# Mutating a nanobody against DNA polymerase III subunit epsilon

Target, DNA polymerase III subunit epsilon: MRRIALDTETTGLSPLNGHRIVEIGCVELDGNIPTGKEWHTYLNPERDVPEAAESVHGLSNNFLSDKPLFKDMSDELLLFLGNAELVIHNAKFDLGFLNHELKMINKPIIRMEKAIDTVILARKTIPGAAASLDALCKRFNIDLTKREKHGALLDAQLLAEVYLELTGGRQSSFQLAEEEKEKKRKSFKSNNIDLNKNNLEAKLNDQEIKEHEKLISKLKSAIWLK

Starting nanobody, numbered sequentially along its chain: QWQLVESGGGLVQAGGSLRLSCTASGFLFRDHNTGWYRQTAGNEREWVAFIATDGSTSYADSVEGRFTISRDNAKNTVYLQMNSLKPEDTAVYYCAALIQGPGSSSPRIYWGQGTPVTVSS

Predicted structure:
């Protein structure tokens, strides 16, 4: 079964407030095993990048100014995704941004049913543990030393490793149950994904956030975890 | 050297059918996600249909039920069967494949030259 671990970097926390995608990273999986195929781009967001967002991902206005627009890369992205299930950490966030970008260029949206949300999966697998990407990487002894700034491809690669640990190494019965549920959901239709102004913003684990992050990218992960 | 060559376009009356073909050289369609796209003058190219390496397919809402994408691995050819054609299906049709070249960090989309389809009312 083809799956794609996907991550984005953005100018802010909500596309409804005029924020745009600045980077997309994709890692192809066969089941839960990386195939070695990846897709990645930087994007000109056609707006300024606030300093707080730049401090998280390291992508400046000047760097992004000569990058392609989302519309220029959208066909390549969608062809890479194909019919694959998407493995996304805090899926409402990244699909909210992707679908907002797709709507702006009059293209069909990606249904939430195509997404496996690894925050939800982690909470099922390890109840009570912190479910941020950083926390899961630390828990599974996944090397974070390359991660000085958030990069969409690096984070998609880390997410693929986390997904393997959540599904393949310890939870064979869980993996079989997920595959059975996925088979029963054999069809999907384009739906209005009401990624409205009231995205589920739950309070993040404050102690974790306060200690490590003071910036928008922890708020990016925290908005979906809260 | 990769090439994609479309054929089978032409003039057809509304309600009619056409079959487009896309033949590849330099790579095998079985190993690459492939799509059909179309473009009218002054507009952005739009997605029409997709076939994955595993053979799964999907279609744009505007063509679902009327168009069928298929692949013949022995002929290294992808087809688009277009039935119940409407004047709004008039466009230049392109096939495309996603191919990673040597030394490239990610795959890129490669386009054919296009084949024009005109559906008269």
């Amino acid at each position: 079964m083809r799956r794609i671990a996907l991550d984005t970097e953005t100018t802010g926390l909500s596309p409804l407030n005029g924020h745009r995608i600045v980077e997309i990273g994709c890692v192809e999986l066969d089941g839960n095993i990386p195939t070695g195929k990846e897709w990645h781009t930087y994007l000109n967001p056609e707006r300024d990048v606030p300093e707080a967002a730049e401090s998280v991902h390291g992508l400046s206005n000047n760097f992004l100014s000569d990058k392609p627009l989302f519309k220029d890369m959208s066909d390549e992205l969608l062809l890479f995704l194909g019919n694959a299930e998407l493995v996304i950490h805090n899926a409402k966030f990244d699909l909210g941004f992707l679908n907002h970008e797709l709507k702006m260029i009059n293209k069909p949206i990606i249904r939430m049913e195509k997404a496996i949300d690894t925050v939800i999966l982690a909470r099922k697998t390890i109840p009570g543990a912190a479910a941020s990407l950083d926390a899961l990487c630390k828990r599974f002894n996944i090397d974070l030393t390359k991660r000085e700034k958030h990069g969409a491809l690096l984070d998609a690669q880390l997410l693929a490793e986390v997904y393997l640990e959540l599904t393949g190494g310890r939870q064979s019965s869980f993996q079989l149950a997920e595959e059975e549920k996925e088979k029963k959901r054999k069809s999907f239709k384009s739906n209005n994904i009401d990624l409205n102004k009231n995205n589920l913003e739950a309070k993040l684990n404050d102690q974790e956030i306060k200690e490590h992050e003071k910036l928008i990218s922890k708020l990016k992960s925290a908005i979906w975890l809260k | 050297q990769w090439q994609l060559v479309e054929s089978g376009g032409g003039l057809v009356q509304a309600g009619g059918s056409l079959r487009l073909s896309c033949t590849a050289s330099g790579f095998l369609f079985r190993d690459h996600n492939t799509g059909w796209y179309r473009q009218t003058a002054g507009n952005e190219r739009e997605w029409v249909a997709f076939i994955a390496t595993d053979g799964s397919t999907s279609y744009a809402d505007s063509v679902e039920g009327r168009f069928t994408i298929s692949r013949d691995n022995a002929k290294n050819t992808v087809y688009l069967q277009m039935n119940s054609l409407k004047p709004e299906d008039t466009a230049v049709y392109y096939c495309a494949a996603l191919i990673q070249g040597p030394g490239s960090s990610s795959p890129r989309i490669y386009w054919g030259q296009g084949t024009p389809v005109t559906v008269s009312s």

All structures and binding outcomes here are computed predictions, not laboratory measurements.

## CDR2 and the target loop at G82

Should A52→V be made, recognition of the target is predicted to improve. The alanine, in CDR2, has no steady partner, whereas the larger valine just reaches target R2 and G82. Elsewhere, binder N33 and Y37 gain hydrogen bonds to the backbone of target F80 and D75, respectively, and binder F50 settles against target L78. The benefit may therefore come from better seating overall. This variant becomes the parent, the design on which further mutations are made.

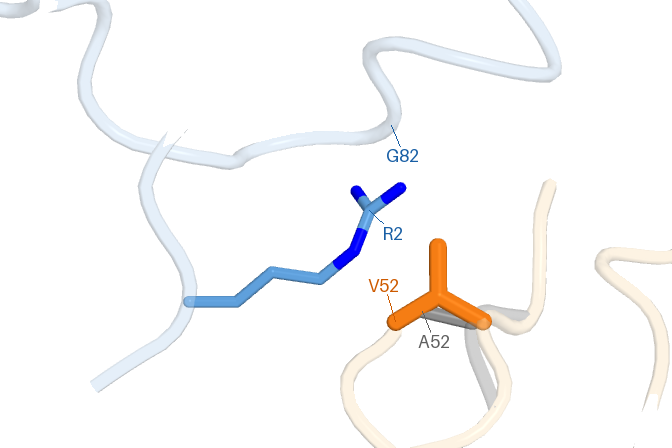
A52→V beside target R2 and G82, with the old binder laid onto the new pose, the old side chain gray, the new one orange and target residues blue. These views use one predicted model apiece and draw its polar contacts as dashes; the description keeps to bonds found in a majority of the models.

## The CDR loops around target W39, E76 and N83

The predicted affinity conferred by L98→I, S106→M and P107→R falls far below the parent's. In the parent's CDR3, L98 rests against target E76, L79 and F80, S106 hydrogen-bonds to the backbone of target H40, and P107 lies on target W39. The variant cannot be placed reliably. Reshaping the leucine, removing the hydroxyl or replacing the rigid proline could each be responsible.

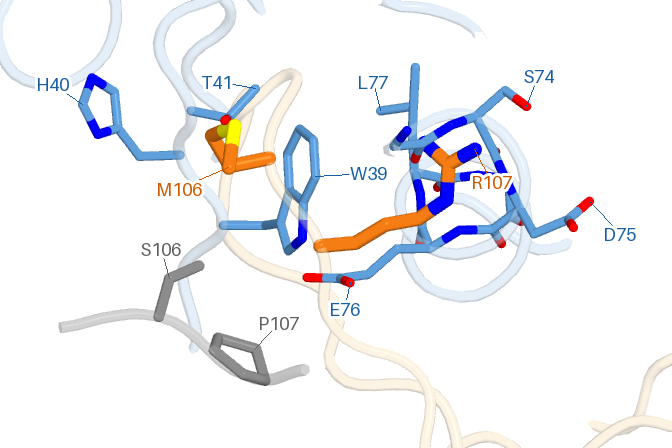
P107→R and S106→M overlaid on the parent's pose, near target W39, H40 and E76.

With F29→L and T57→I, the binder is expected to hold the target about as strongly as before. Position 29, in CDR1, makes no steady contact with either side chain. In CDR2, I57 gains a hydrogen bond through its backbone to target N83, while binder D31 loses its backbone bond to target K37. These changes may offset each other, and the parent stays.

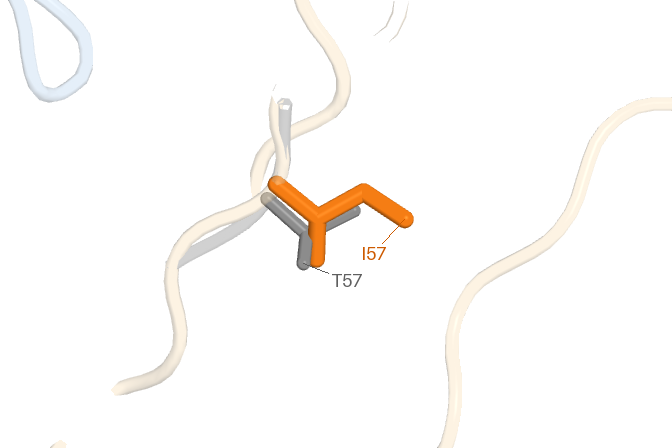
T57→I, with no target residue close enough to draw.

Should S56→G and R108→Y be made, modelled recognition deteriorates sharply. The parent's S56, in CDR2, hydrogen-bonds to target N83, and its R108, in CDR3, forms a salt bridge with target E76. Glycine has no hydroxyl and tyrosine no positive charge, so either loss could explain why no dependable complex emerges.

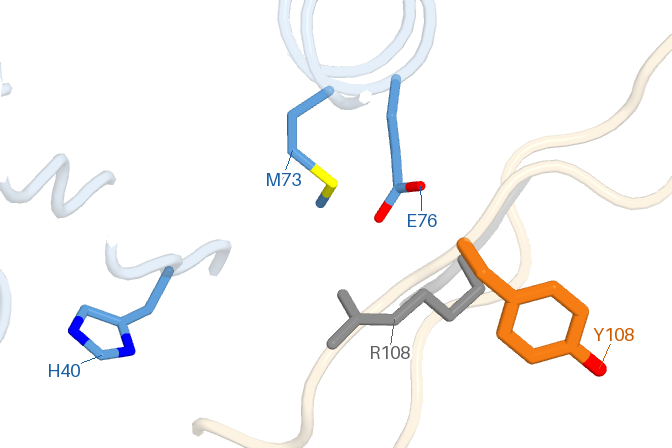
R108→Y overlaid on the parent's pose, near target H40, M73 and E76.

## Facing the target helix at L79

The computed affinity with G35→F, A96→D and P107→H trails the parent's by a wide margin. Binder G35 in CDR1 and A96 in CDR3 originally graze target L79, while binder P107 meets target W39. The variant's position is uncertain, but a bulky ring or an acid may fit poorly beside that leucine, and histidine may spoil the proline's packing.

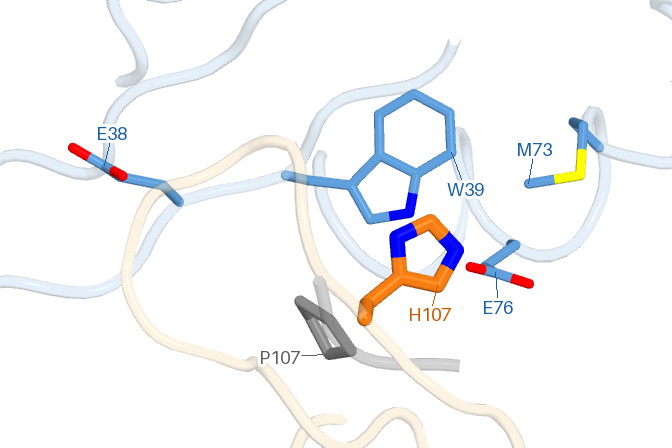
P107→H overlaid on the parent's pose, near target E38, W39, M73 and E76.

If the binder carries A97→Y, it is predicted to bind about as strongly as the parent, which is kept. This CDR3 position only brushes target L79 with either residue, so the ring apparently adds little useful surface. The pose shifts, and binder Y37 loses its bond to target D75 while binder F50 leaves target L78, with little apparent cost.

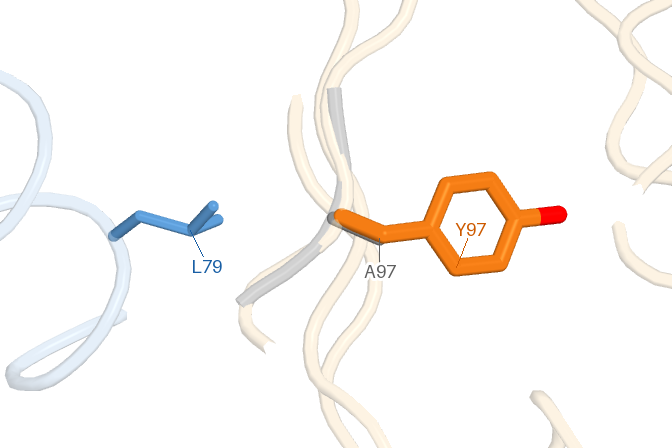
A97→Y beside target L79.

Should A96→M and S106→T be introduced in CDR3, recognition is expected to worsen greatly. No reliable pose remains to show why. Methionine may be too long where alanine skims target L79. Threonine keeps a hydroxyl, but its extra methyl group could disturb the bond that serine makes to the backbone of target H40.

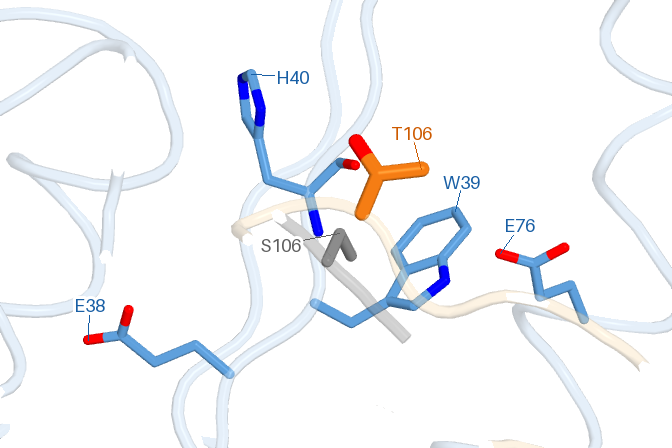
S106→T overlaid on the parent's pose, near target E38, W39, H40 and E76.

The affinity predicted for S58→T, L98→A and S105→D lies far below the parent's. Before mutation, S58 in CDR2 scarcely reaches target N83, and S105 in CDR3 has no steady partner, whereas binder L98 touches target E76, L79 and F80. Lost leucine packing is thus a plausible cause, although the variant has no trustworthy pose and this round does not separate the mutations.

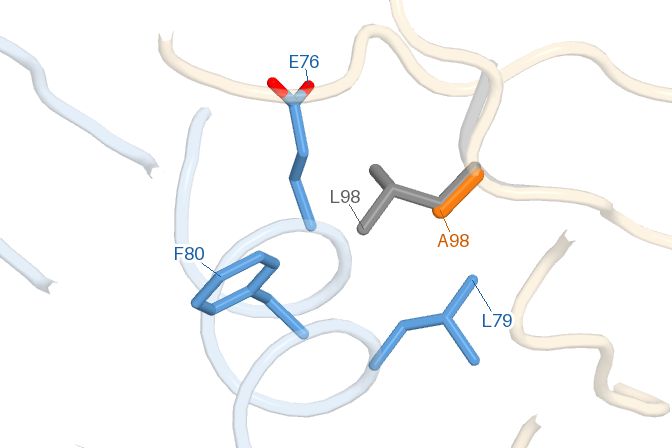
L98→A overlaid on the parent's pose, near target E76, L79 and F80.

If I109→Y is made alone, the binder is predicted to bind much less strongly. In CDR3, I109 fits against D75, E76 and L79 of the target helix, and its backbone hydrogen-bonds to that E76. With tyrosine, the binder finds no convincing placement. The site probably suits a compact aliphatic side chain better than a long aromatic one with a polar tip.

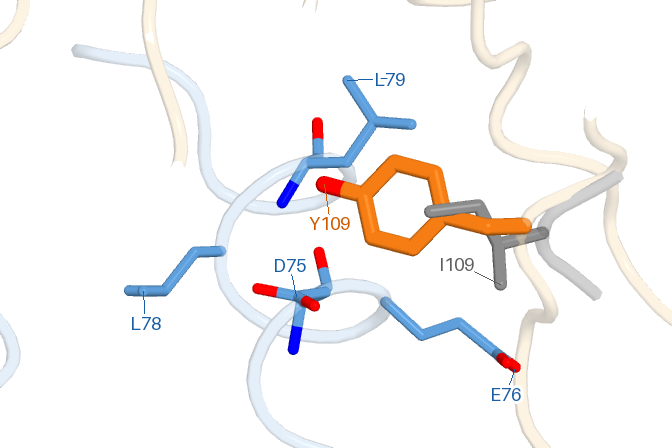
I109→Y overlaid on the parent's pose, near target D75, E76, L78 and L79.

## The end of the target helix and its neighbouring strands

Should F50→W, D54→E and S58→G be made in CDR2, predicted recognition improves, giving a new parent. Tryptophan keeps the phenylalanine's contacts with target L78 and L79, extends to target G82 and hydrogen-bonds to target N83. Binder positions 54 and 58 still only graze target R2 and N83, respectively. Framework E44 gains a salt bridge with target K71, while binder D31, N33 and Y37 lose bonds to target K37, F80 and D75, respectively. No single mutation can take the credit.

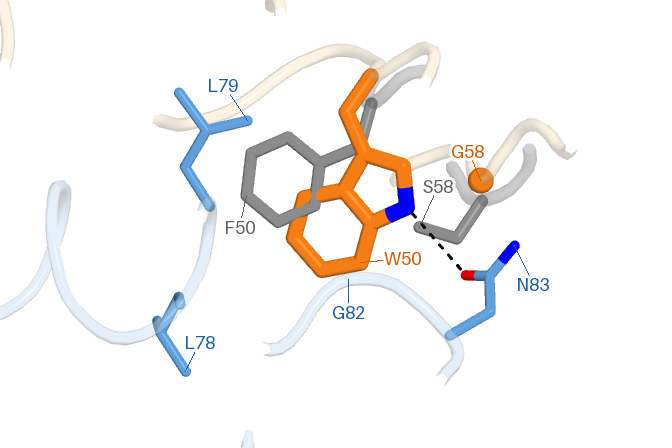
F50→W and S58→G beside target L78, L79, G82 and N83.

The modelled affinity with N33→E and P107→L is far weaker than this parent's. N33, in CDR1, lies against target L79 and hydrogen-bonds to its backbone, while binder P107 now contacts target W39 and F80. The new geometry is unresolved. Charged glutamate cannot donate a hydrogen bond as asparagine does, and leucine lacks proline's constraining ring, so both may contribute.

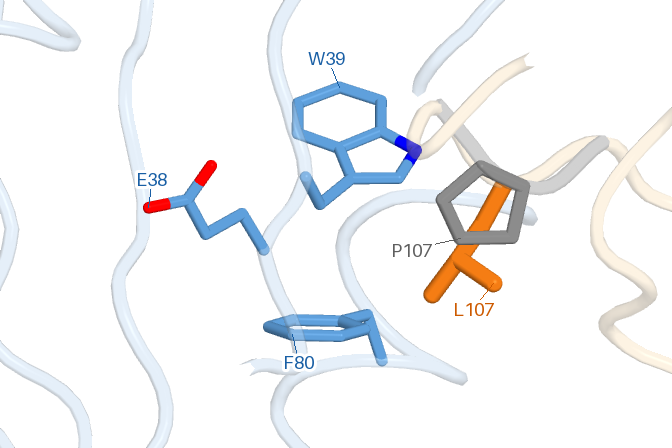
P107→L overlaid on the parent's pose, near target E38, W39 and F80.

If the binder receives W50→F and T53→S, it is expected to bind more strongly, and both CDR2 mutations are carried forward. The restored phenylalanine sits against target G82 and N83, giving up tryptophan's hydrogen bond and leucine contacts. S53 hydrogen-bonds to target K37, which threonine hardly reaches, and binder D31 and N33 regain their bonds to target K37 and F80. These polar gains may outweigh the losses, and tryptophan is evidently dispensable in this setting.

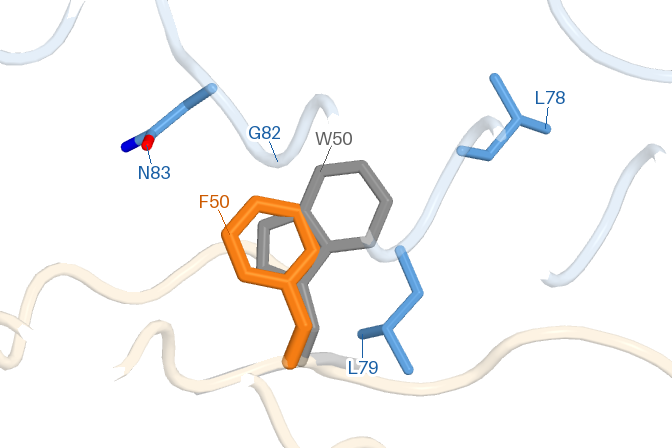
W50→F beside target L78, L79, G82 and N83.

Should G35→W and E54→R be made, computed recognition declines steeply. Binder E54 sits near the like charge of target E28, so arginine might seem helpful, but there is no credible pose in which to judge it. Tryptophan may crowd target L79, which glycine only brushes, consistent with the earlier round containing G35→F. Neither round isolates that position.

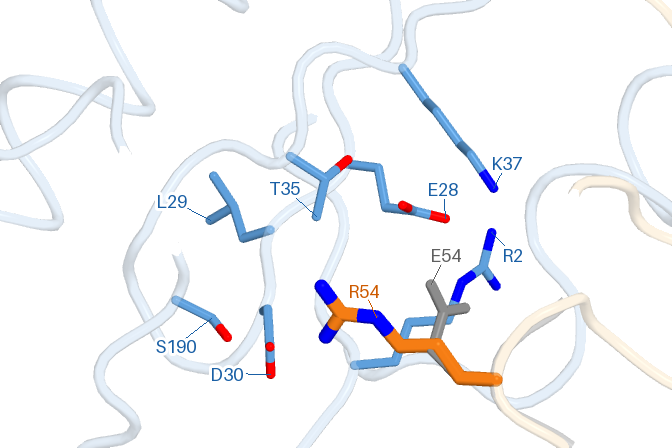
E54→R overlaid on the parent's pose, near target R2, E28, D30 and K37.

The predicted affinity conferred by N33→R, T34→E and F50→D falls far short of the parent's. In the parent's CDR1, N33 bonds to the backbone of target L79 and F80, and T34 lightly touches that leucine, while binder F50 covers target G82 and N83. The variant cannot be positioned with confidence. Its new charges may be poorly accommodated on this uncharged patch.

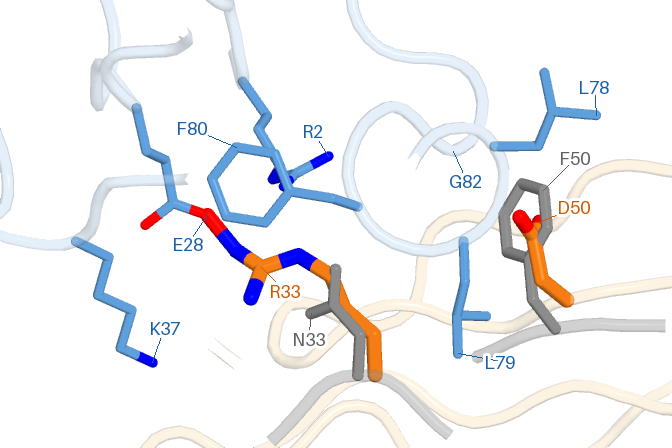
N33→R and F50→D near target R2, K37, L79, F80 and G82.

## The whole interface

The best design differs from the start by A52→V, T53→S, D54→E and S58→G, all in CDR2. It is predicted to bind far better than the start, with a confidently modelled interface.

Final sequence: QWQLVESGGGLVQAGGSLRLSCTASGFLFRDHNTGWYRQTAGNEREWVAFIVSEGSTGYADSVEGRFTISRDNAKNTVYLQMNSLKPEDTAVYYCAALIQGPGSSSPRIYWGQGTPVTVSS

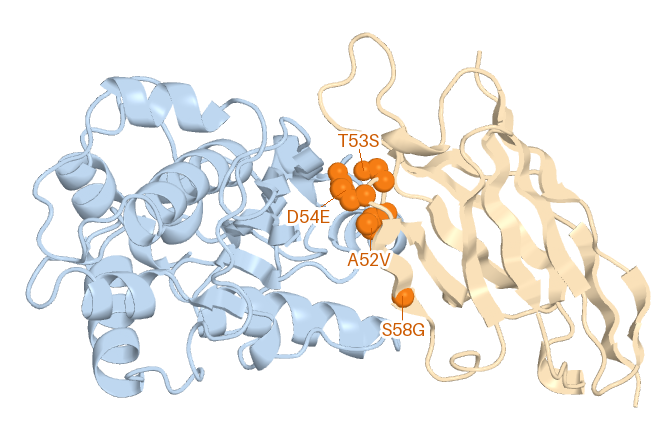
The final complex, with the target pale blue, the binder pale orange and side chains that differ from the start as orange spheres.

The predictions favor aliphatic side chains at binder L98 and I109 against the target helix around E76 and L79, with positive R108 paired to target E76. They also favor keeping rigid P107 on target W39 and the small hydroxyl of S106 at target H40. Of these positions, only 109 is tested alone.

Around this core, the preferred binder offers the N33 amide to the backbone of target L79 and F80, an aromatic ring at 50 to target G82 and N83, and V52 to target R2. Its small polar S53 and S56 bond to target K37 and N83, respectively, while framework Y37 meets target D75 and E44 pairs with target K71.

The predictions disfavor tyrosine at binder position 109. More tentatively, since these mutations come in groups, they argue against bulk at 35, long or charged side chains at 96, charges at 33 or 50, and replacing L98 or P107.